Researcher: A phenylalanine in a loop near the end of our target, mitochondrial cardiolipin hydrolase, draws side chains from both of the minibinder's first two helices.

The target: MLLWGRWKLAAGLAGLALSLELFYRYMRRRKPLREVLFFPVPVTCIEPVLSPMKQCSCPLPHTDSAFSRLLVQLLGAQRSLELCVFTFSSPSLARALLILHRRDVRVRVITDNDYMAAPGSQIGPLRSAGVAVRHDQSSGYMHHKFAVVDGTVVLTGSLNWTVQAFQSNKENILITDDTVIVKAYQKEFERLWEEYDPATYNFFPEKENK

The starting binder: MMTRREAERQARLHVRVALDAPNNPDFEEFQRYLREIAPGLITEEILDDIDRLGGNPEAVRILREVIREILRAQ

In silico complex, binder last:
């Protein structure tokens, strides 16, 4: 009786240990994401990426590019997207964020105060749709260009979110799921998000110093 | 000694922050500041910012009316 009960417990623990080992080996076998995108790219139709269930007959090429690859990475977000960007005037990238927002992905944007109201800026449309946006509150630039997807992937590099940047400029983006790197970028985003909270902004700094 | 242009830029920054800050403890004092201390720093560009940038609906409504009132008095 007691030996039989101890055998059933031992078999159960061994089964759990094997299941955990097989799951661990499965997770470890996943290849690291290490991708680099270079710009400029030729103009291509991005409707296959943004609206994959619709047919498109426009005259633009329907081939993949670094820009379509960027859009695929962003649209892969399931839970969250944190974006720091200096200038944001690309309608295609704004449309990608609005798609995510409509899917109930938590989208948060930090941008530069000086450039957020520039002609062609997509910040107003994003705010009107309910996307959470904050901006820097000082004379220095918020000059980052990075996005964190689901807290597991970071995209970072030189690329402003403008048509000029991806069609005309020499730019790069590194994409990685390295947990050390991703956590560092997520922490930087959260630090700035807290720093740029409008609810804690000091309109009257001279009163506090006295 | 802040130049006029620097003061106008700072006022514009303050309004841009305030558009999303209805719960800031200084929000009401900032409205009085705009009306009484800094009305000469208010330009049509600030109203354009409000219209283009939006923000928290309550803060936007309040600040748009404060700015319009100041501009009408000029």
């Amino acid at each position: 009786m007691l030996l039989w009960g101890r055998w059933k417990l031992a078999a159960g623990l061994a089964g759990l240990a094997l299941s955990l080992e097989l799951f661990y080996r499965y997770m470890r076998r996943r290849k690291p994401l290490r991708e680099v995108l270079f710009f400029p790219v030729p103009v291509t139709c991005i409707e296959p990426v943004l609206s994959p269930m619709k047919q498109c007959s426009c005259p633009l090429p329907h081939t993949d590019s670094a820009f379509s690859r960027l859009l695929v990475q962003l649209l892969g977000a399931q839970r969250s997207l944190e974006l720091c960007v200096f200038t944001f005037s690309s309608p295609s990238l704004a449309r990608a964020l609005l798609i995510l927002h409509r899917r109930d992905v938590r989208v948060r944007v930090i941008t530069d105060n000086d450039y957020m109201a520039a002609p062609g800026s997509q910040i107003g449309p994003l705010r009107s749709a309910g996307v959470a946006v904050r901006h820097d509150q000082s004379s220095g630039y918020m000059h980052h260009k990075f996005a964190v997807v689901d807290g597991t992937v970071v995209l970072t590099g030189s690329l402003n979110w403008t048509v000029q940047a991806f069609q005309s400029n020499k730019e790069n983006i590194l994409i990685t799921d390295d947990t050390v790197i991703v956590k560092a970028y997520q922490k930087e985003f959260e630090r700035l998000w807290e720093e740029y909270d409008p609810a804690t902004y000091n309109f009257f700094p001279e009163k506090e110093n006295k | 000694m802040m130049t006029r242009r620097e003061a106008e830029r700072q006022a514009r920054l303050h309004v841009r922050v305030a558009l999303d800050a209805p719960n800031n403890p200084d929000f009401e004092e900032f409205q009085r500041y705009l009306r009484e201390i800094a009305p000469g720093l208010i330009t049509e560009e600030i109203l354009d910012d409000i219209d283009r940038l939006g923000g928290n609906p309550e803060a936007v409504r309040i600040l748009r009316e404060v700015i319009r009132e100041i501009l009408r008095a000029q």

How do they meet?

Modeller: That residue is the target's F203, in an aromatic stretch with Y201 and F204. The binder's helix 1 also reaches target N113 and Q137, and helix 3 covers target M116 and A117. Residues numbered above 100 are the target's, and the rest are the binder's unless I say otherwise. Every structure and effect here comes from a computed prediction of the interface, not a measurement.

Researcher: Each step mutates the template, the best design so far. What do R16L and L53V do?

Modeller: They are predicted to strengthen binding, and both enter the template. In helix 1, L16 trades arginine's hydrogen bond to N113 for packing, and its backbone bonds to H135. V53 stays on M116 and A117 and adds a backbone bond to R127. Salt bridges appear from R12 to D114 and D20 to R127. The smaller side chains may let the helices settle closer, though neither can be credited alone.

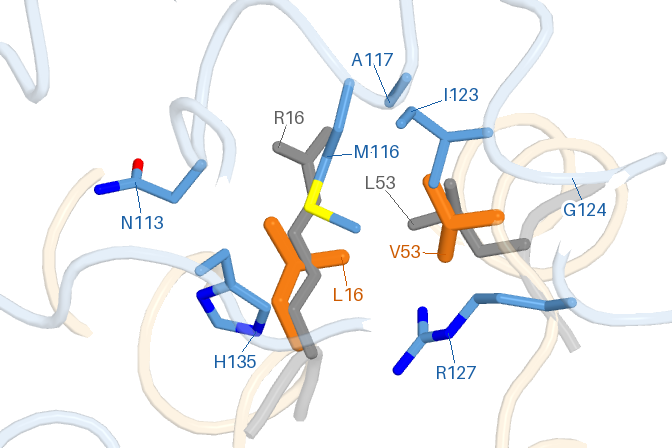
L53V and R16L near target N113, M116, R127 and H135, with old side chains gray, new ones orange and target residues blue. Each close-up shows one of several predicted models, with close polar atoms joined by dashes; the text counts only contacts that most of the models share.

Researcher: What about R12N, Y33F and G54Q?

Modeller: Predicted binding weakens greatly, so the template stays. R12 loses D114, position 54 loses its backbone bond to R127, and the binder sits differently, with residue 33 leaving F204 for the target's L22, F23 and Y26. The loop may need glycine's flexibility, but any of these mutations could be responsible.

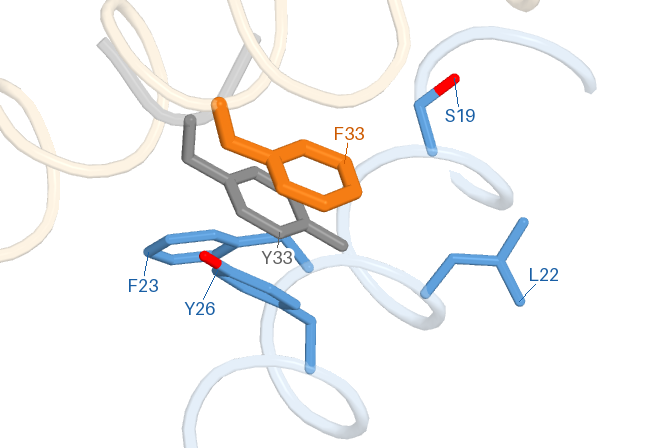
Y33F with the target's L22, F23 and Y26, the template laid onto the variant's pose.

Researcher: And L13E, D26E and E29R?

Modeller: They are predicted to weaken binding sharply and are dropped. The variant cannot be placed reliably. In the template, L13 rests against N113 and Q137, D26 against F203 and F204, and E29 pairs with K207. Arginine might repel that lysine, and glutamate may be a poor substitute for leucine's nonpolar surface.

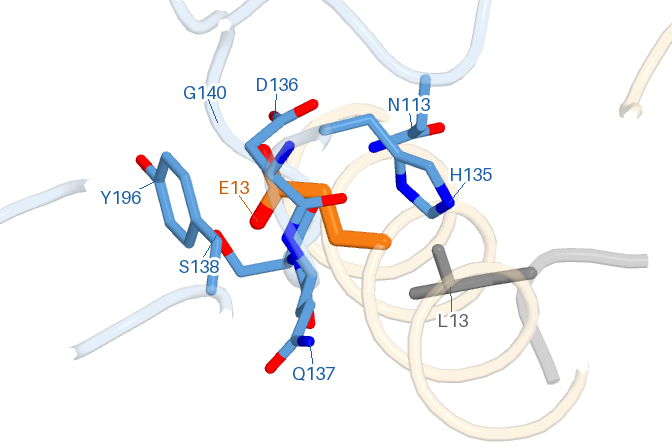
L13E laid onto the template's pose, near target N113, D136 and Q137.

Researcher: How do V17L and E29D fare?

Modeller: Binding is expected to be much weaker, and neither is kept. L17 retains valine's contacts with H135, P198, Y201 and F203 and adds Q137, while D29 in helix 2 still meets F204 and K207. The contacts don't explain the loss.

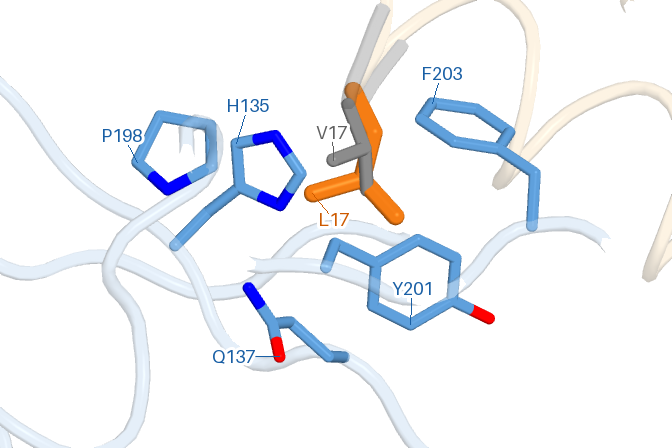
V17L among target H135, Q137, P198, Y201 and F203.

Researcher: What comes of H14N with V53H?

Modeller: This step is predicted to weaken binding, leaving the template unchanged. N14 keeps histidine's contacts with Y201 and F203. H53 gains a hydrogen bond to H135 but leaves A117, so that spot may prefer a compact nonpolar residue, although N14 could share the blame.

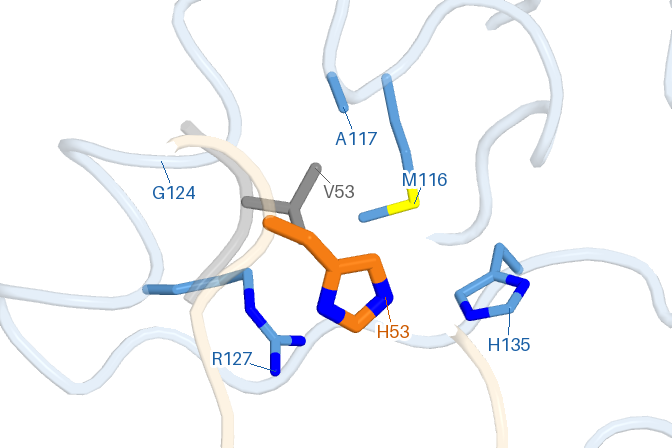
V53H beside target M116, A117, R127 and H135.

Researcher: And L13K with Y33A?

Modeller: Modelled binding weakens, so both are set aside. K13 keeps leucine's packing and adds a salt bridge to D136 and a bond to the S138 backbone. A33 still touches F204, but V17 loses F203. Removing the tyrosine ring may cost more than the new polar contacts return.

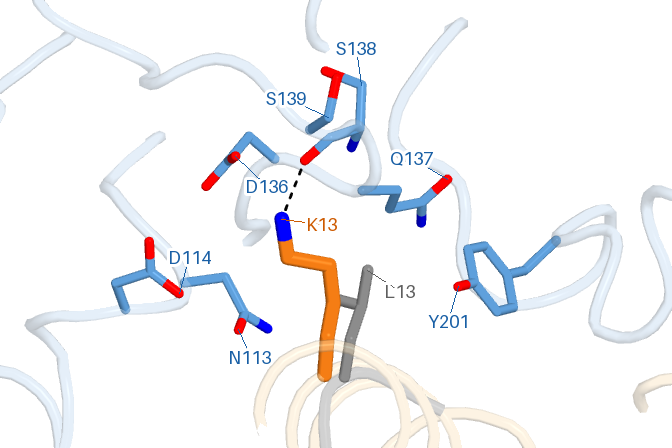
L13K near target N113, D136, Q137 and S138.

Researcher: What happens with L16R, N24H and R52K?

Modeller: They are predicted to weaken binding and are not retained. In the binder's loop, N24 hydrogen-bonds to the backbone of P198, A199 and Y201, whereas histidine keeps only the Y201 bond, suggesting that the small amide fits better. R16 bonds to N113 again, and K52 loses arginine's bond to A117 and its contact with P119.

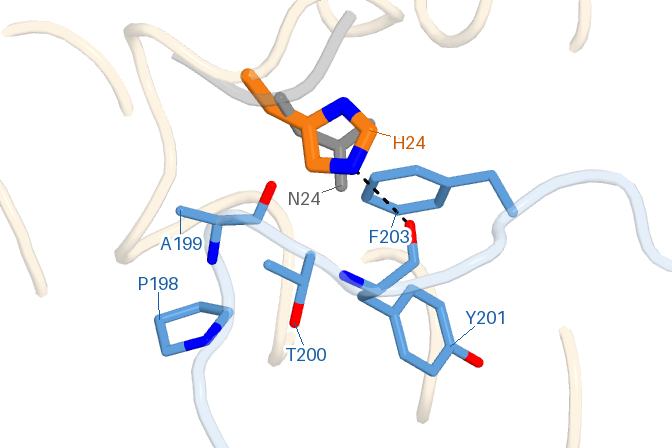
N24H beside target P198, A199, Y201 and F203.

Researcher: What about R12N with D20F?

Modeller: Predicted binding falls steeply, and the template stands. No dependable arrangement emerges. These helix 1 mutations remove the charges that pair with D114 and R127, and phenylalanine may be too bulky beside P198, but the causes can't be separated.

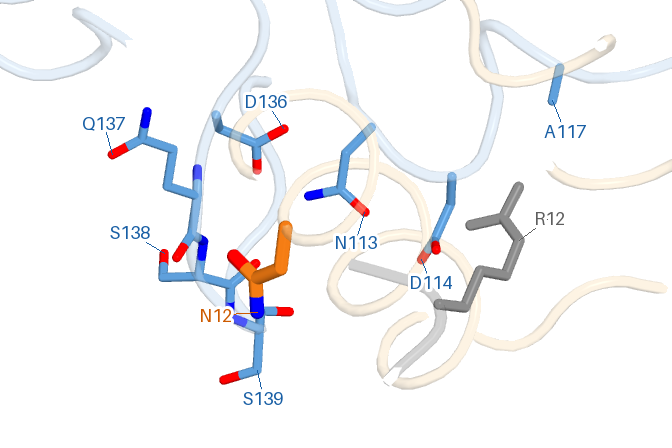
R12N laid onto the template's pose, near target N113 and D114.

Researcher: And R12Y, H14I and R52T?

Modeller: These too are predicted to weaken binding greatly and are discarded. The binder's position becomes uncertain. Tyrosine cannot form the D114 salt bridge, isoleucine's side chain cannot hydrogen-bond to Y201, and threonine may fall short of A117 and P119.

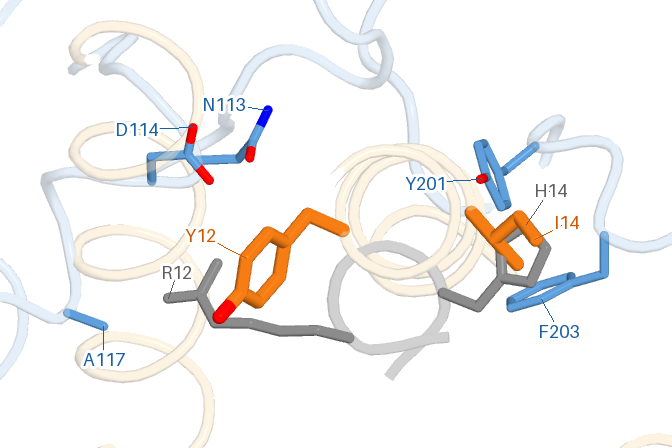
H14I and R12Y laid onto the template's pose, near target D114, Y201 and F203.

Researcher: How do V17I, D20E and R52N compare?

Modeller: Predicted binding is about the same, so the template holds. I17 still lies against P198, Y201 and F203, E20 keeps the R127 salt bridge, and N52 bonds to the A117 backbone. Each seems to preserve the relevant chemistry. The bridge from R12 to D114 disappears without an evident net cost.

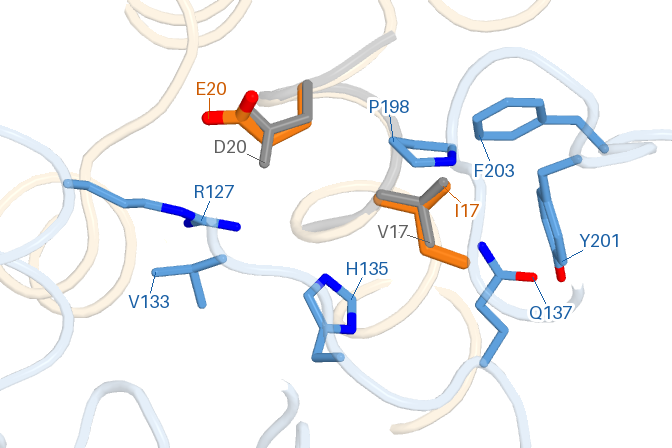
V17I and D20E with target R127, P198, Y201 and F203.

Researcher: What do L16A and D26V do?

Modeller: They are expected to weaken binding severely, and neither stays. The new contacts can't be read with confidence. Alanine probably loses leucine's packing against N113, while valine puts a branched, nonpolar residue in the binder loop facing F203 and F204.

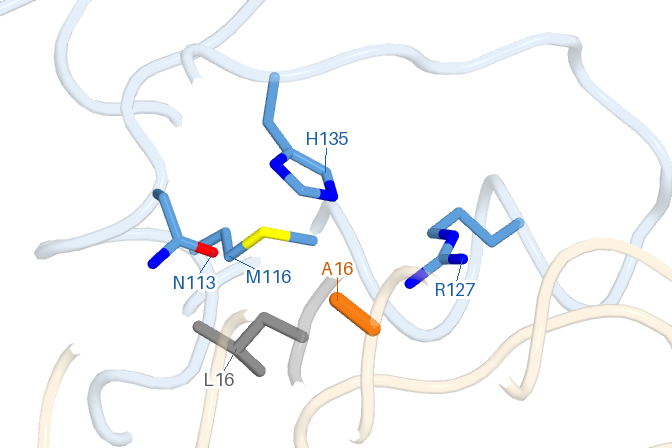
L16A near target N113, M116, R127 and H135.

Researcher: And D20E, N24E and F30L?

Modeller: The prediction is weaker binding, so the template carries on. E20 still pairs with R127 and L30 still touches F203, but E24 loses all of asparagine's backbone bonds. As with N24H, that points to asparagine's fit without isolating it.

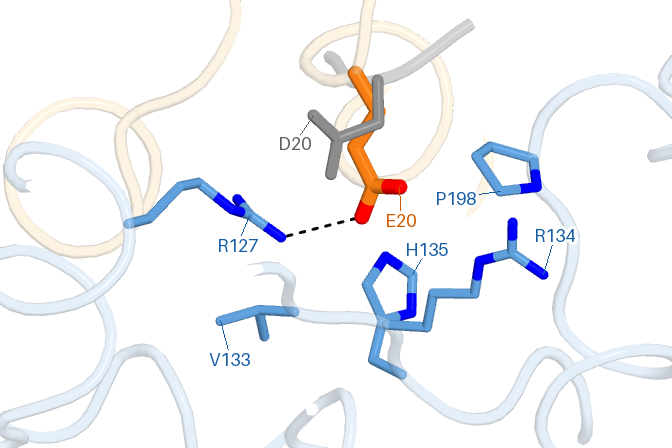
D20E beside target R127, H135 and P198.

Researcher: What about N23D, D26Q and R72A?

Modeller: They are predicted to strengthen binding, and all join the template. Q26 keeps the packing against F203 and F204 and adds hydrogen bonds to N202 and the F203 backbone, plausibly through its longer reach and donor amide. D20 loses its R127 bridge. Loop position 23 and helix 4 position 72 make no lasting target contact before or after, but could contribute indirectly.

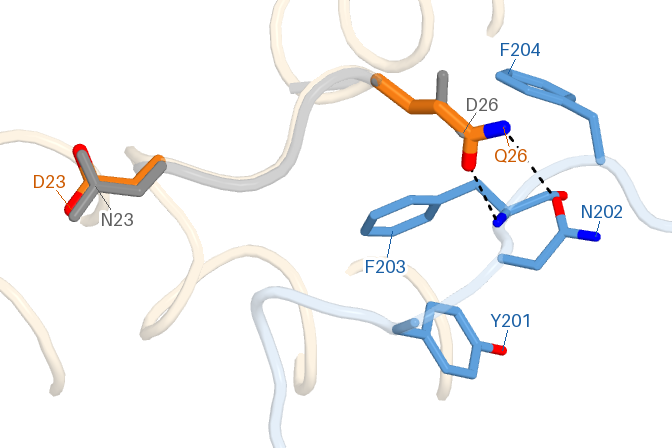
D26Q and N23D with target N202, F203 and F204.

Researcher: And A11L with H14D?

Modeller: Predicted binding strengthens, and both are carried forward. D14 keeps the hydrogen bond to Y201 and the F203 contact, though it no longer packs against Y201. Q10 now bonds to Y201 too. L11, like alanine, stays off the target. The smaller aspartate may make room for Q10, but the mutations share the credit.

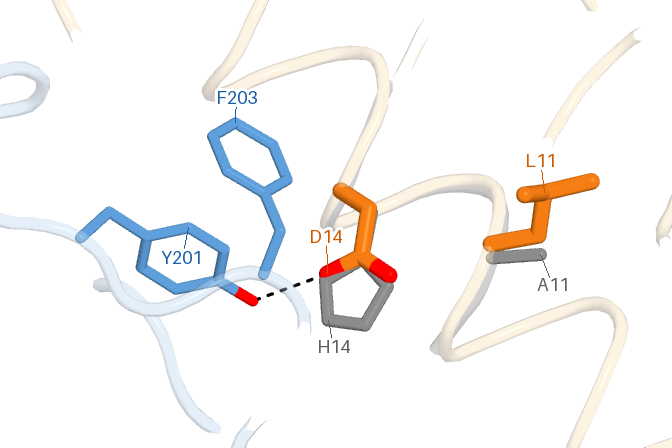
H14D and A11L with target Y201 and F203.

Researcher: What comes of Q10K, R32A and R52A?

Modeller: Binding is predicted to be essentially unchanged, and the template is kept. K10 gives up the Y201 bond and only grazes the target, position 32 remains out of contact, and A52 keeps A117 but loses P119. R12's bridge goes too, so these contacts appear dispensable.

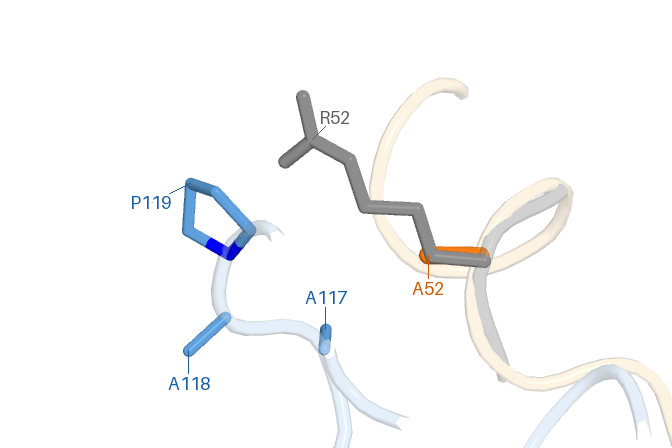
R52A beside target A117, A118 and P119.

Researcher: Which design is best overall?

Modeller: The one carrying A11L, H14D, R16L, N23D, D26Q, L53V and R72A. It is predicted to bind far more strongly than the start, with a confidently modelled interface.

Its sequence: MMTRREAERQLRLDVLVALDAPDNPQFEEFQRYLREIAPGLITEEILDDIDRVGGNPEAVRILREVIREILAAQ

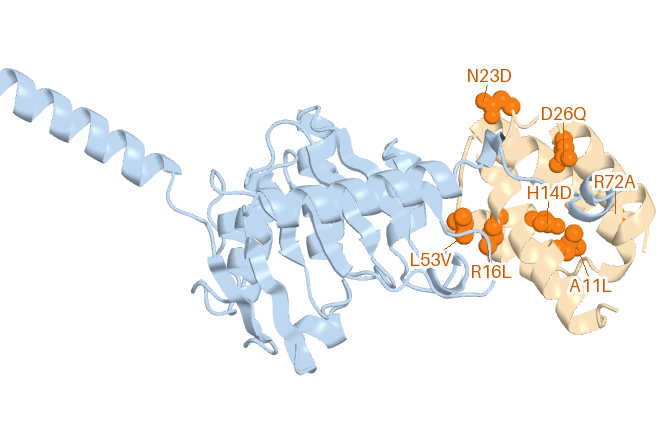
The final complex, with the target pale blue, the binder pale orange and side chains that differ from the start as orange spheres.

Researcher: So what does this target want from a binder?

Modeller: The predictions favor nonpolar cover for its aromatic loop, from binder V17, A18, F30 and Y33, along with amides at N24 and Q26 that bond to the target's backbone. D14 supplies a small hydrogen-bond partner for Y201, and E29 an acid for K207. Leucines at 13 and 16 suit the surface around N113, and a compact valine at 53 suits M116 and A117, with the backbone of V53 and G54 holding R127. Position 52 looks tolerant, and the salt bridges from R12 and D20 can each lapse, although every variant replacing R12 fares badly.

The predictions disfavor variants that replace N24, put a charge at 13, shorten or reverse the acid at 29, trim 16 or 33 to alanine, or put a ring at 20 or 53. Because these mutations all come in groups, each preference is an inference.